The target was a BAH domain-containing protein from Streptophytina.

Target sequence: MLYACGGVAVGDCVLMRPAESEKPPYVARVEKIEADHRNNVRVRVRWYYRPEESIGGRRQFHGAKELFLSDHYDVQSAHTIEGKCTVHSFKNYTKLENVGAEDYFCRFEYKAATGGFTPDRVAVYCKCEMPYNPDDLMVQCEGCKDWQVISAVLSCSAPLCCYSDDYKPLATLV

Starting nanobody, numbered sequentially along the chain: QVQLVESGGGLVQPGRSLRLSCAASGYTVSLYYNAWYRQAPGKQRELVASINGRDTTDYADSVKGRFTISRDNGKNTVYLQMNSLKPEDTAVYYCNVDWDEYWGQGTQVTVSS

Modelled complex:
Amino acid sequence: MLYACGGVAVGDCVLMRPAESEKPPYVARVEKIEADHRNNVRVRVRWYYRPEESIGGRRQFHGAKELFLSDHYDVQSAHTIEGKCTVHSFKNYTKLENVGAEDYFCRFEYKAATGGFTPDRVAVYCKCEMPYNPDDLMVQCEGCKDWQVISAVLSCSAPLCCYSDDYKPLATLV
Amino acid sequence: QVQLVESGGGLVQPGRSLRLSCAASGYTVSLYYNAWYRQAPGKQRELVASINGRDTTDYADSVKGRFTISRDNGKNTVYLQMNSLKPEDTAVYYCNVDWDEYWGQGTQVTVSS
């Protein structure tokens, strides 16, 4: 029997109140909903991690709304659900005209025990050879069609500015 | 293979304390949902306390303020500290992990004068 609670269904992404009031809400995908014999509703979830919650921490190229889909499943009271949210693919996120408070994106799966990512390689841009941070303002170079962070354009006028090693292992990024 | 071994039960007088332990193997208690349930004769098994991988705790109303769930990650063990015990706390107490998936064999707690 499928239960719904406040319009929440299996497959939805939700914001969940943390035990510590100073923390931002946890983000999870609802995998299962059940009521116990006392009608207390519990959810099995798959956690999204904020970069700050990961072993490697937040890196410069992580967007403010970036999440990692973890392999960490858990159980939580449905009472902690504060609302729904949308976790977009990276491609769809970059197409949004307006990023709302409930909009997030995910481009990596995260192994909670080891800190590993899938994929373990990512496209890099600009002469800094870093992954695209969607919060950065970028322009496309007219010559090579590669994307540049605005601040780097002021110092980049040569073919190296348009250099593209399109793919690097995550483990090698600083 | 997950194995759960409960211990710490016994016969005690009302108002006294006990600490139950659930030693786990094949399962990492710090990452996942852990719970204590109890079942008195002729009654349904009921949730007593739980703690999950985000450290969210939940308690049955009848034990709030008296019982505390905790864990020791170094020993891979979940605890239930039971203070101010009452005769109505008499039951077999079960350790549970991963929501109904794995259960211990139970430990008897009897509170009587």

All structures and outcomes here were computed, and none was confirmed by experiment.

Round 1 made the mutation Y33E in the binder's CDR1. The tyrosine had hydrogen-bonded to target R42, rested against V75 and made a backbone hydrogen bond to D74. The variant scored below the parent sequence and was dropped. It could not be placed reliably, perhaps because glutamate offers little nonpolar surface to V75 and brings negative charge near D74.

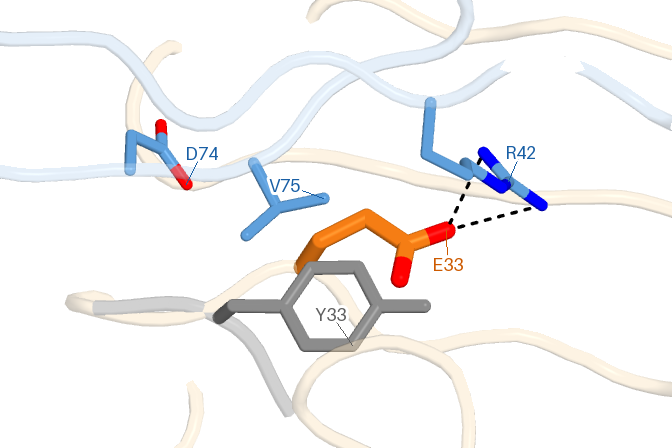
Y33E beside target R42, D74 and V75, with the old side chain gray, the new one orange and target residues blue. The close-ups each come from a single predicted structure, whose polar contacts are dashed; the text follows the consensus of the predictions, so the two can differ.

Round 2 combined G53A in CDR2 with D98T in CDR3. The glycine backbone had bonded to target D74, and the aspartate had formed a salt bridge with target R44. The pair was predicted to be severely damaging. No dependable complex emerged, and either the added methyl or the lost charge could have been responsible.

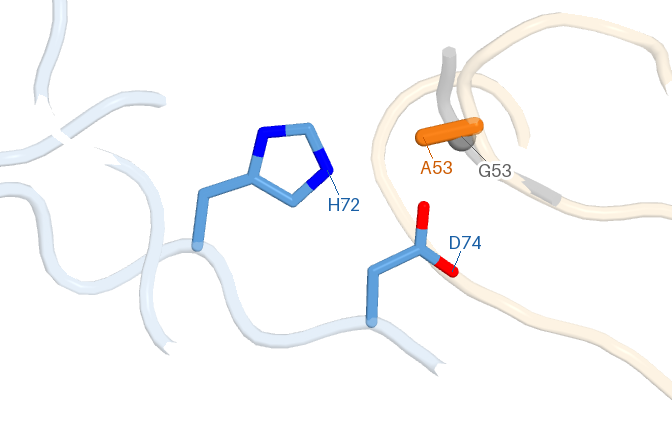
G53A with target H72 and D74.

Round 3 introduced G53N, T56R and W99K. Besides the glycine's bond to target D74, these touched a threonine that grazed target Q76 and a tryptophan lying across target E34, R42, V43, R44 and V75. Predicted affinity decreased sharply, and the binding mode became uncertain. Replacing a broad ring with a positive charge beside arginines was one plausible cause.

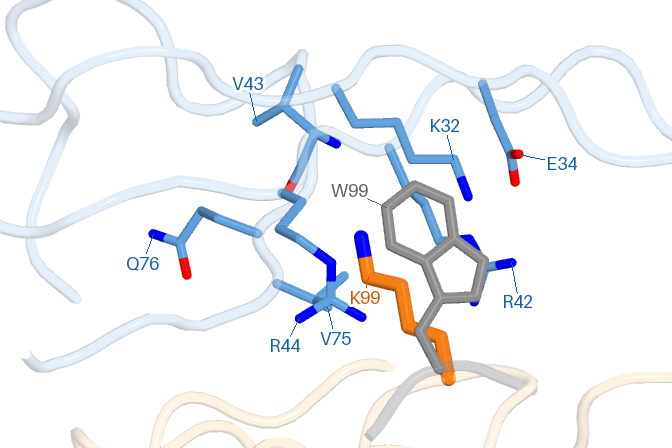
W99K, overlaid on the parent's pose, with target K32, E34, R42, V43, R44, V75 and Q76.

Round 4 tested L31D in CDR1, where leucine had made a backbone hydrogen bond to target H72. The mutation was predicted to be advantageous and entered the parent sequence. Aspartate kept the same bond, so the contacts at this position did not explain the gain.

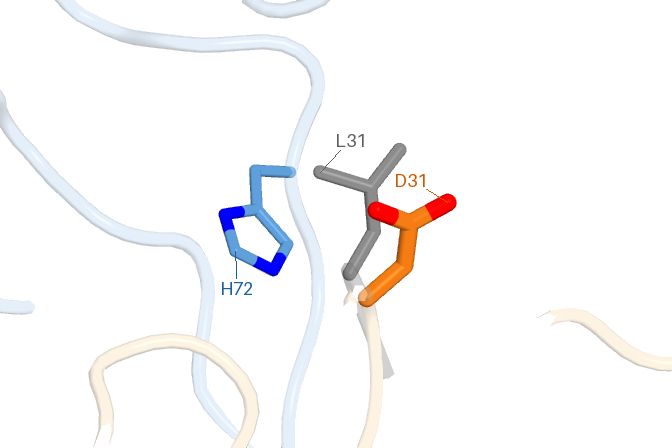
L31D with target H72.

Round 5 paired Y32F with R54K. The CDR1 tyrosine had only brushed target Y73 and D74. The CDR2 arginine had lain against target Y26, W47 and Y49, with hydrogen bonds to Y26 and the Y48 backbone and a salt bridge to E53. The variant scored below the parent. The binder shifted, with its F32 meeting target H72 and its K54 retaining only nonpolar contact with Y26 and W47. Lysine probably could not reproduce the polar network of arginine's flat guanidinium group.

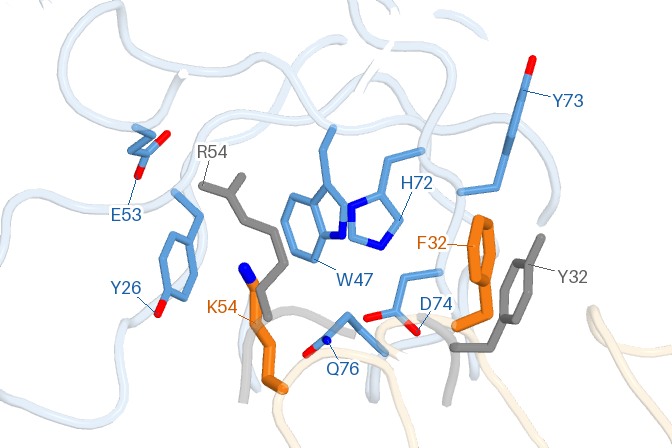
R54K and Y32F with target Y26, W47, E53, H72, Y73, D74 and Q76.

Round 6 applied D31L, D58Y and D98N. Binder D31 had held the backbone bond to target H72, while D58 in CDR2 had paired with target R17 and bonded to H79. Binder D98 was by then only loosely near target R42, R44 and V75. The combination was predicted to be highly damaging and gave no trustworthy placement. It undid round 4 and removed three negative charges, which may have mattered on this arginine-bearing surface.

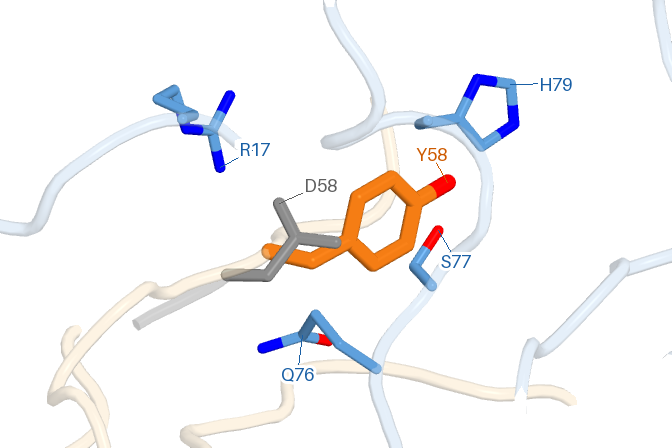
D58Y with target R17, Q76, S77 and H79.

Round 7 changed one CDR2 residue, T56I. The threonine had hydrogen-bonded to the backbone of target R17 and, through its own backbone, to Q76. Predicted affinity increased, and the variant became the parent. Isoleucine kept the Q76 bond and settled among target M16, Y26, W47, Q76 and T80. Filling this partly hydrophobic site apparently outweighed losing the hydroxyl and the backbone bonds from binder D31 and Y33.

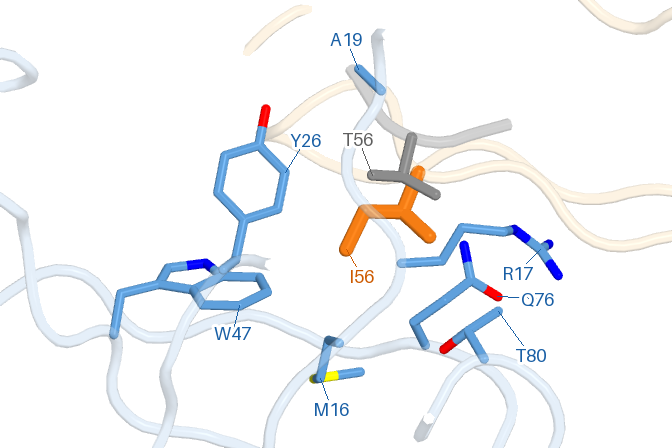
T56I with target M16, R17, A19, Y26, W47, Q76 and T80.

Round 8 brought S50R and G53L into CDR2, where serine had hydrogen-bonded to target Q76 and the glycine backbone to D74. The variant scored far below the parent. Its position was unresolved, possibly because larger side chains crowded a close approach to the target strand.

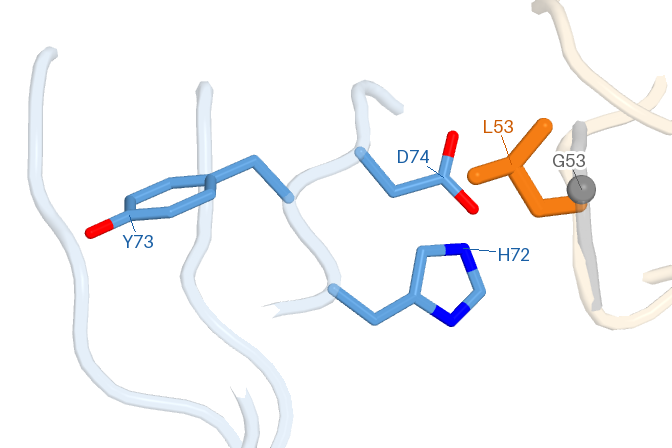
G53L, overlaid on the parent's pose, with target H72, Y73 and D74.

Round 9 joined G53R with T57W, at positions that had made backbone hydrogen bonds to target D74 and R17, respectively. The pair was predicted to be damaging. Both bonds survived, the new arginine reached target H72 and Y73, and the tryptophan leaned on R17. However, binder R54 lost its bonds to target Y26 and Y48, and D98 its bridge to R44, suggesting that the new contacts came at the expense of better ones.

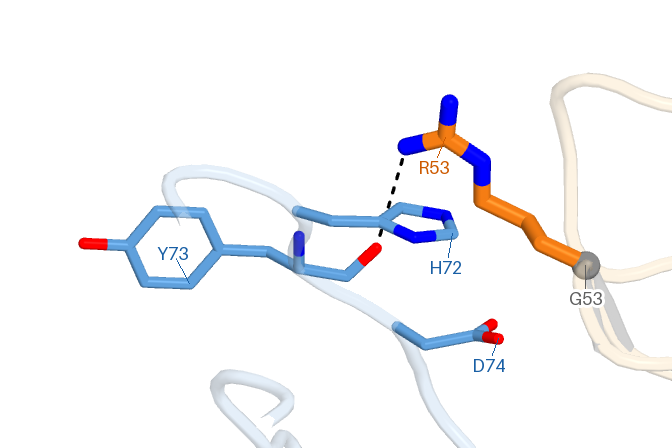
G53R with target H72, Y73 and D74.

Round 10 comprised D55Q, D58Y and D100N. Binder D55 and D100 had made only glancing contact with target A19 and R42, respectively, whereas D58 had bridged to target R17 and contacted S77 and T80. Predicted affinity decreased steeply, with no credible complex. As in round 6, three acidic groups disappeared together, and their separate effects were unknown.

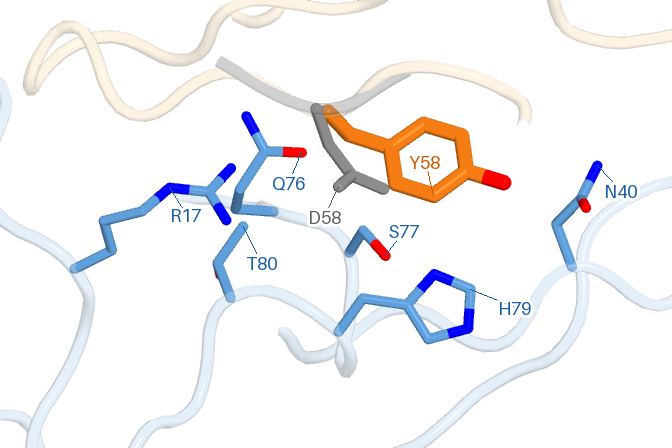
D58Y, overlaid on the parent's pose, with target R17, N40, Q76, S77, H79 and T80.

Round 11 tried D55G and I56T. The aspartate had skimmed target A19, and the isoleucine had occupied the site around target M16, Y26 and W47. This variant scored below the parent. Glycine stayed marginal, while threonine regained its bond to the target R17 backbone but gave up the hydrophobic contacts, a likely cost given round 7.

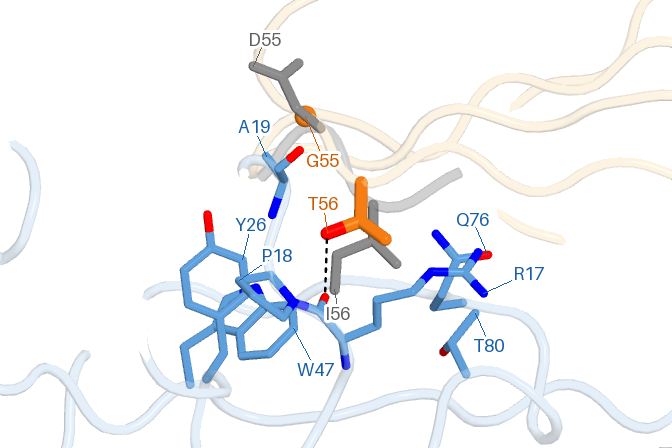
I56T and D55G with target R17, P18, A19, Y26, W47, Q76 and T80.

Round 12 combined Y33F, N34V and D58Y. Binder Y33 had rested on target V75 and Q76, N34 had lacked a steady partner, and D58 had bridged to target R17 and bonded to S77. The set was predicted to be advantageous, and all three were carried forward. Binder F33 kept the tyrosine's contacts and regained the backbone bond to target D74, V34 remained uninvolved, and Y58 covered target S77, H79 and T80. The ring may have compensated for the lost salt bridge. No mutation was isolated, but D58Y was evidently not harmful in every setting.

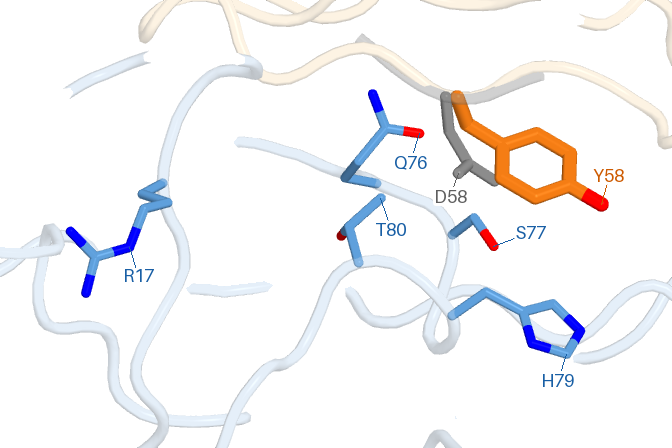
D58Y with target R17, Q76, S77, H79 and T80.

Round 13 made two charge-preserving mutations, R54K and D98E. The arginine had engaged target Y26, W47, Y48, Y49 and E53, and the aspartate had bridged to target R42 and R44. Predicted affinity decreased. Lysine again kept only Y26 and W47, and glutamate scarcely met R42. Side-chain geometry therefore seemed to matter as well as charge.

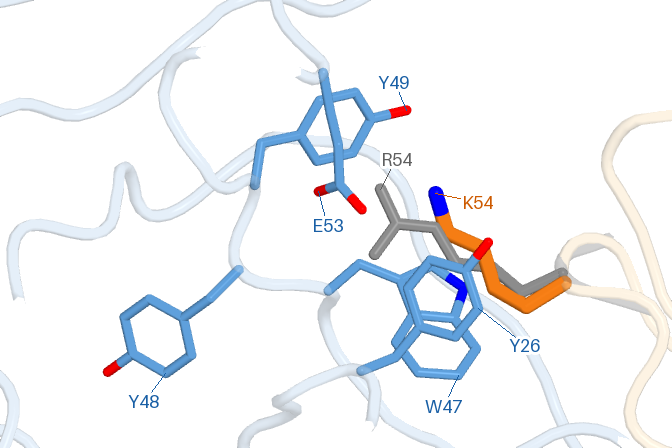
R54K with target Y26, W47, Y48, Y49 and E53.

Round 14 introduced Y32A, G53H and Y58S. Binder Y32 had by then bonded to target R44 and lain along Y73, D74 and V75. The glycine had bonded to target D74, and Y58 had covered S77, H79 and T80. The result scored far below the parent and had no reliable orientation, plausibly because two well-seated rings were removed.

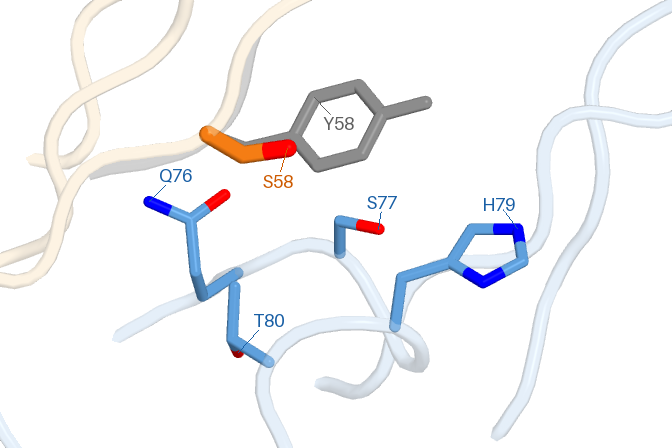
Y58S, overlaid on the parent's pose, with target Q76, S77, H79 and T80.

Round 15 paired F33Y with T57L. The phenylalanine had contacted target D74, V75 and Q76, while the threonine had made only faint contact with target A19, Q76 and T80. The pair was predicted to be advantageous and was adopted. Tyrosine made the same contacts as phenylalanine, leucine nestled against A19, and binder R54 reached target H72. The leucine's nonpolar contact was a reasonable explanation, though it was not tested alone.

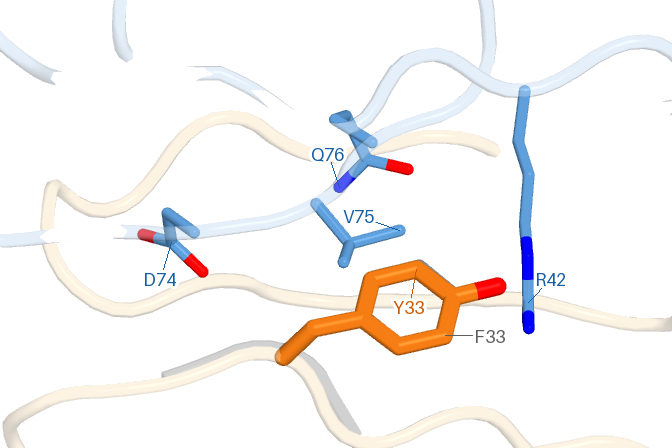
F33Y with target R42, D74, V75 and Q76.

Round 16 tested Y33F, I51Y and N52R. Binder Y33 had lain along target D74 to Q76, I51 had grazed Q76, and N52 had contacted D74 and bonded to the V75 backbone. The mutations were predicted to be very damaging and left the complex ill-defined. Since F33 had been accommodated earlier, the added bulk in CDR2 was the likelier cause.

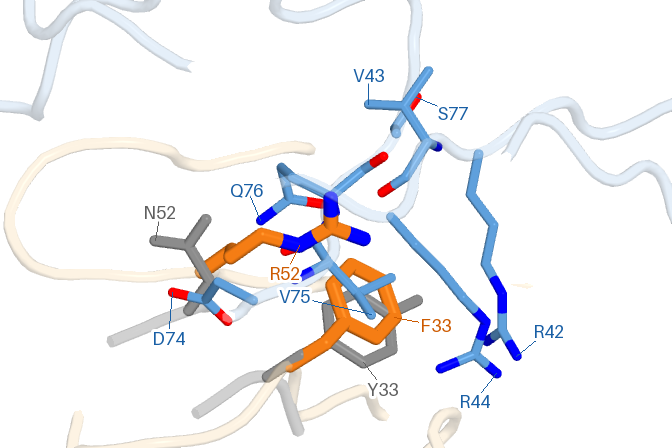
N52R and Y33F, overlaid on the parent's pose, with target R42, V43, R44, D74, V75, Q76 and S77.

Round 17 applied D55I and Y58H. The aspartate had shared a backbone-to-backbone hydrogen bond with target A19, and the tyrosine had covered target S77, H79 and T80. Predicted affinity decreased greatly, and no convincing binding mode remained. Branched isoleucine may have strained the loop, or histidine may have covered the patch less well.

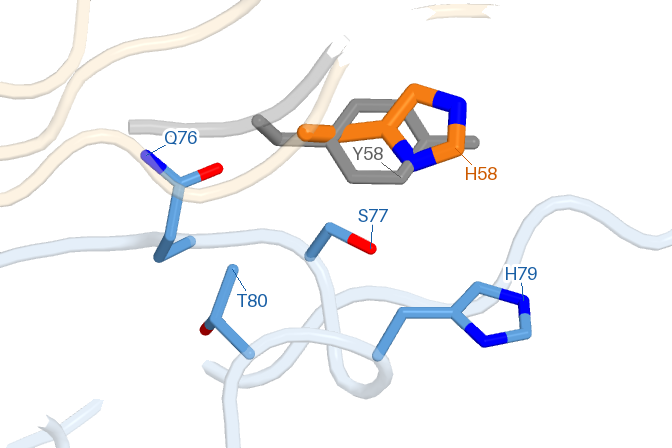
Y58H, overlaid on the parent's pose, with target Q76, S77, H79 and T80.

The best design came from round 15 and carried L31D, N34V, T56I, T57L and D58Y. It scored far above the starting nanobody, with a confidently predicted interface.

Final sequence: QVQLVESGGGLVQPGRSLRLSCAASGYTVSDYYVAWYRQAPGKQRELVASINGRDILYYADSVKGRFTISRDNGKNTVYLQMNSLKPEDTAVYYCNVDWDEYWGQGTQVTVSS

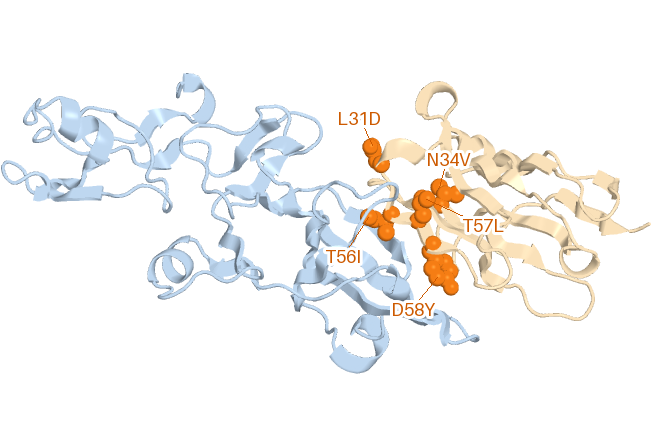
The final complex, with the target pale blue, the binder pale orange and side chains that differ from the start as orange spheres.

The predictions favored an interface carried largely by CDR2. They preferred arginine at binder position 54, lying against target Y26, W47 and Y49 and pairing with E53, and hydrophobic isoleucine at 56, beside target M16 and W47. The best design also placed leucine at 57 against target A19 and tyrosine at 58 over S77, H79 and T80, though both arrived with other mutations. Small residues, S50, N52 and G53, followed the target strand from D74 to Q76.

In CDR1, the predictions favored aspartate at 31 and aromatic rings at 32 and 33 along target Y73 to Q76, with either tyrosine or phenylalanine tolerated at 33. In CDR3, they supported keeping D98 opposite target R44 and W99 across target E34 to D36 and R42.

They argued against glutamate at binder position 33 and threonine at 56. On the weaker evidence of combined mutations, they also disfavored lysine at 54, enlarging positions 50 to 53, removing the interface's aromatic rings and stripping several acidic residues at once.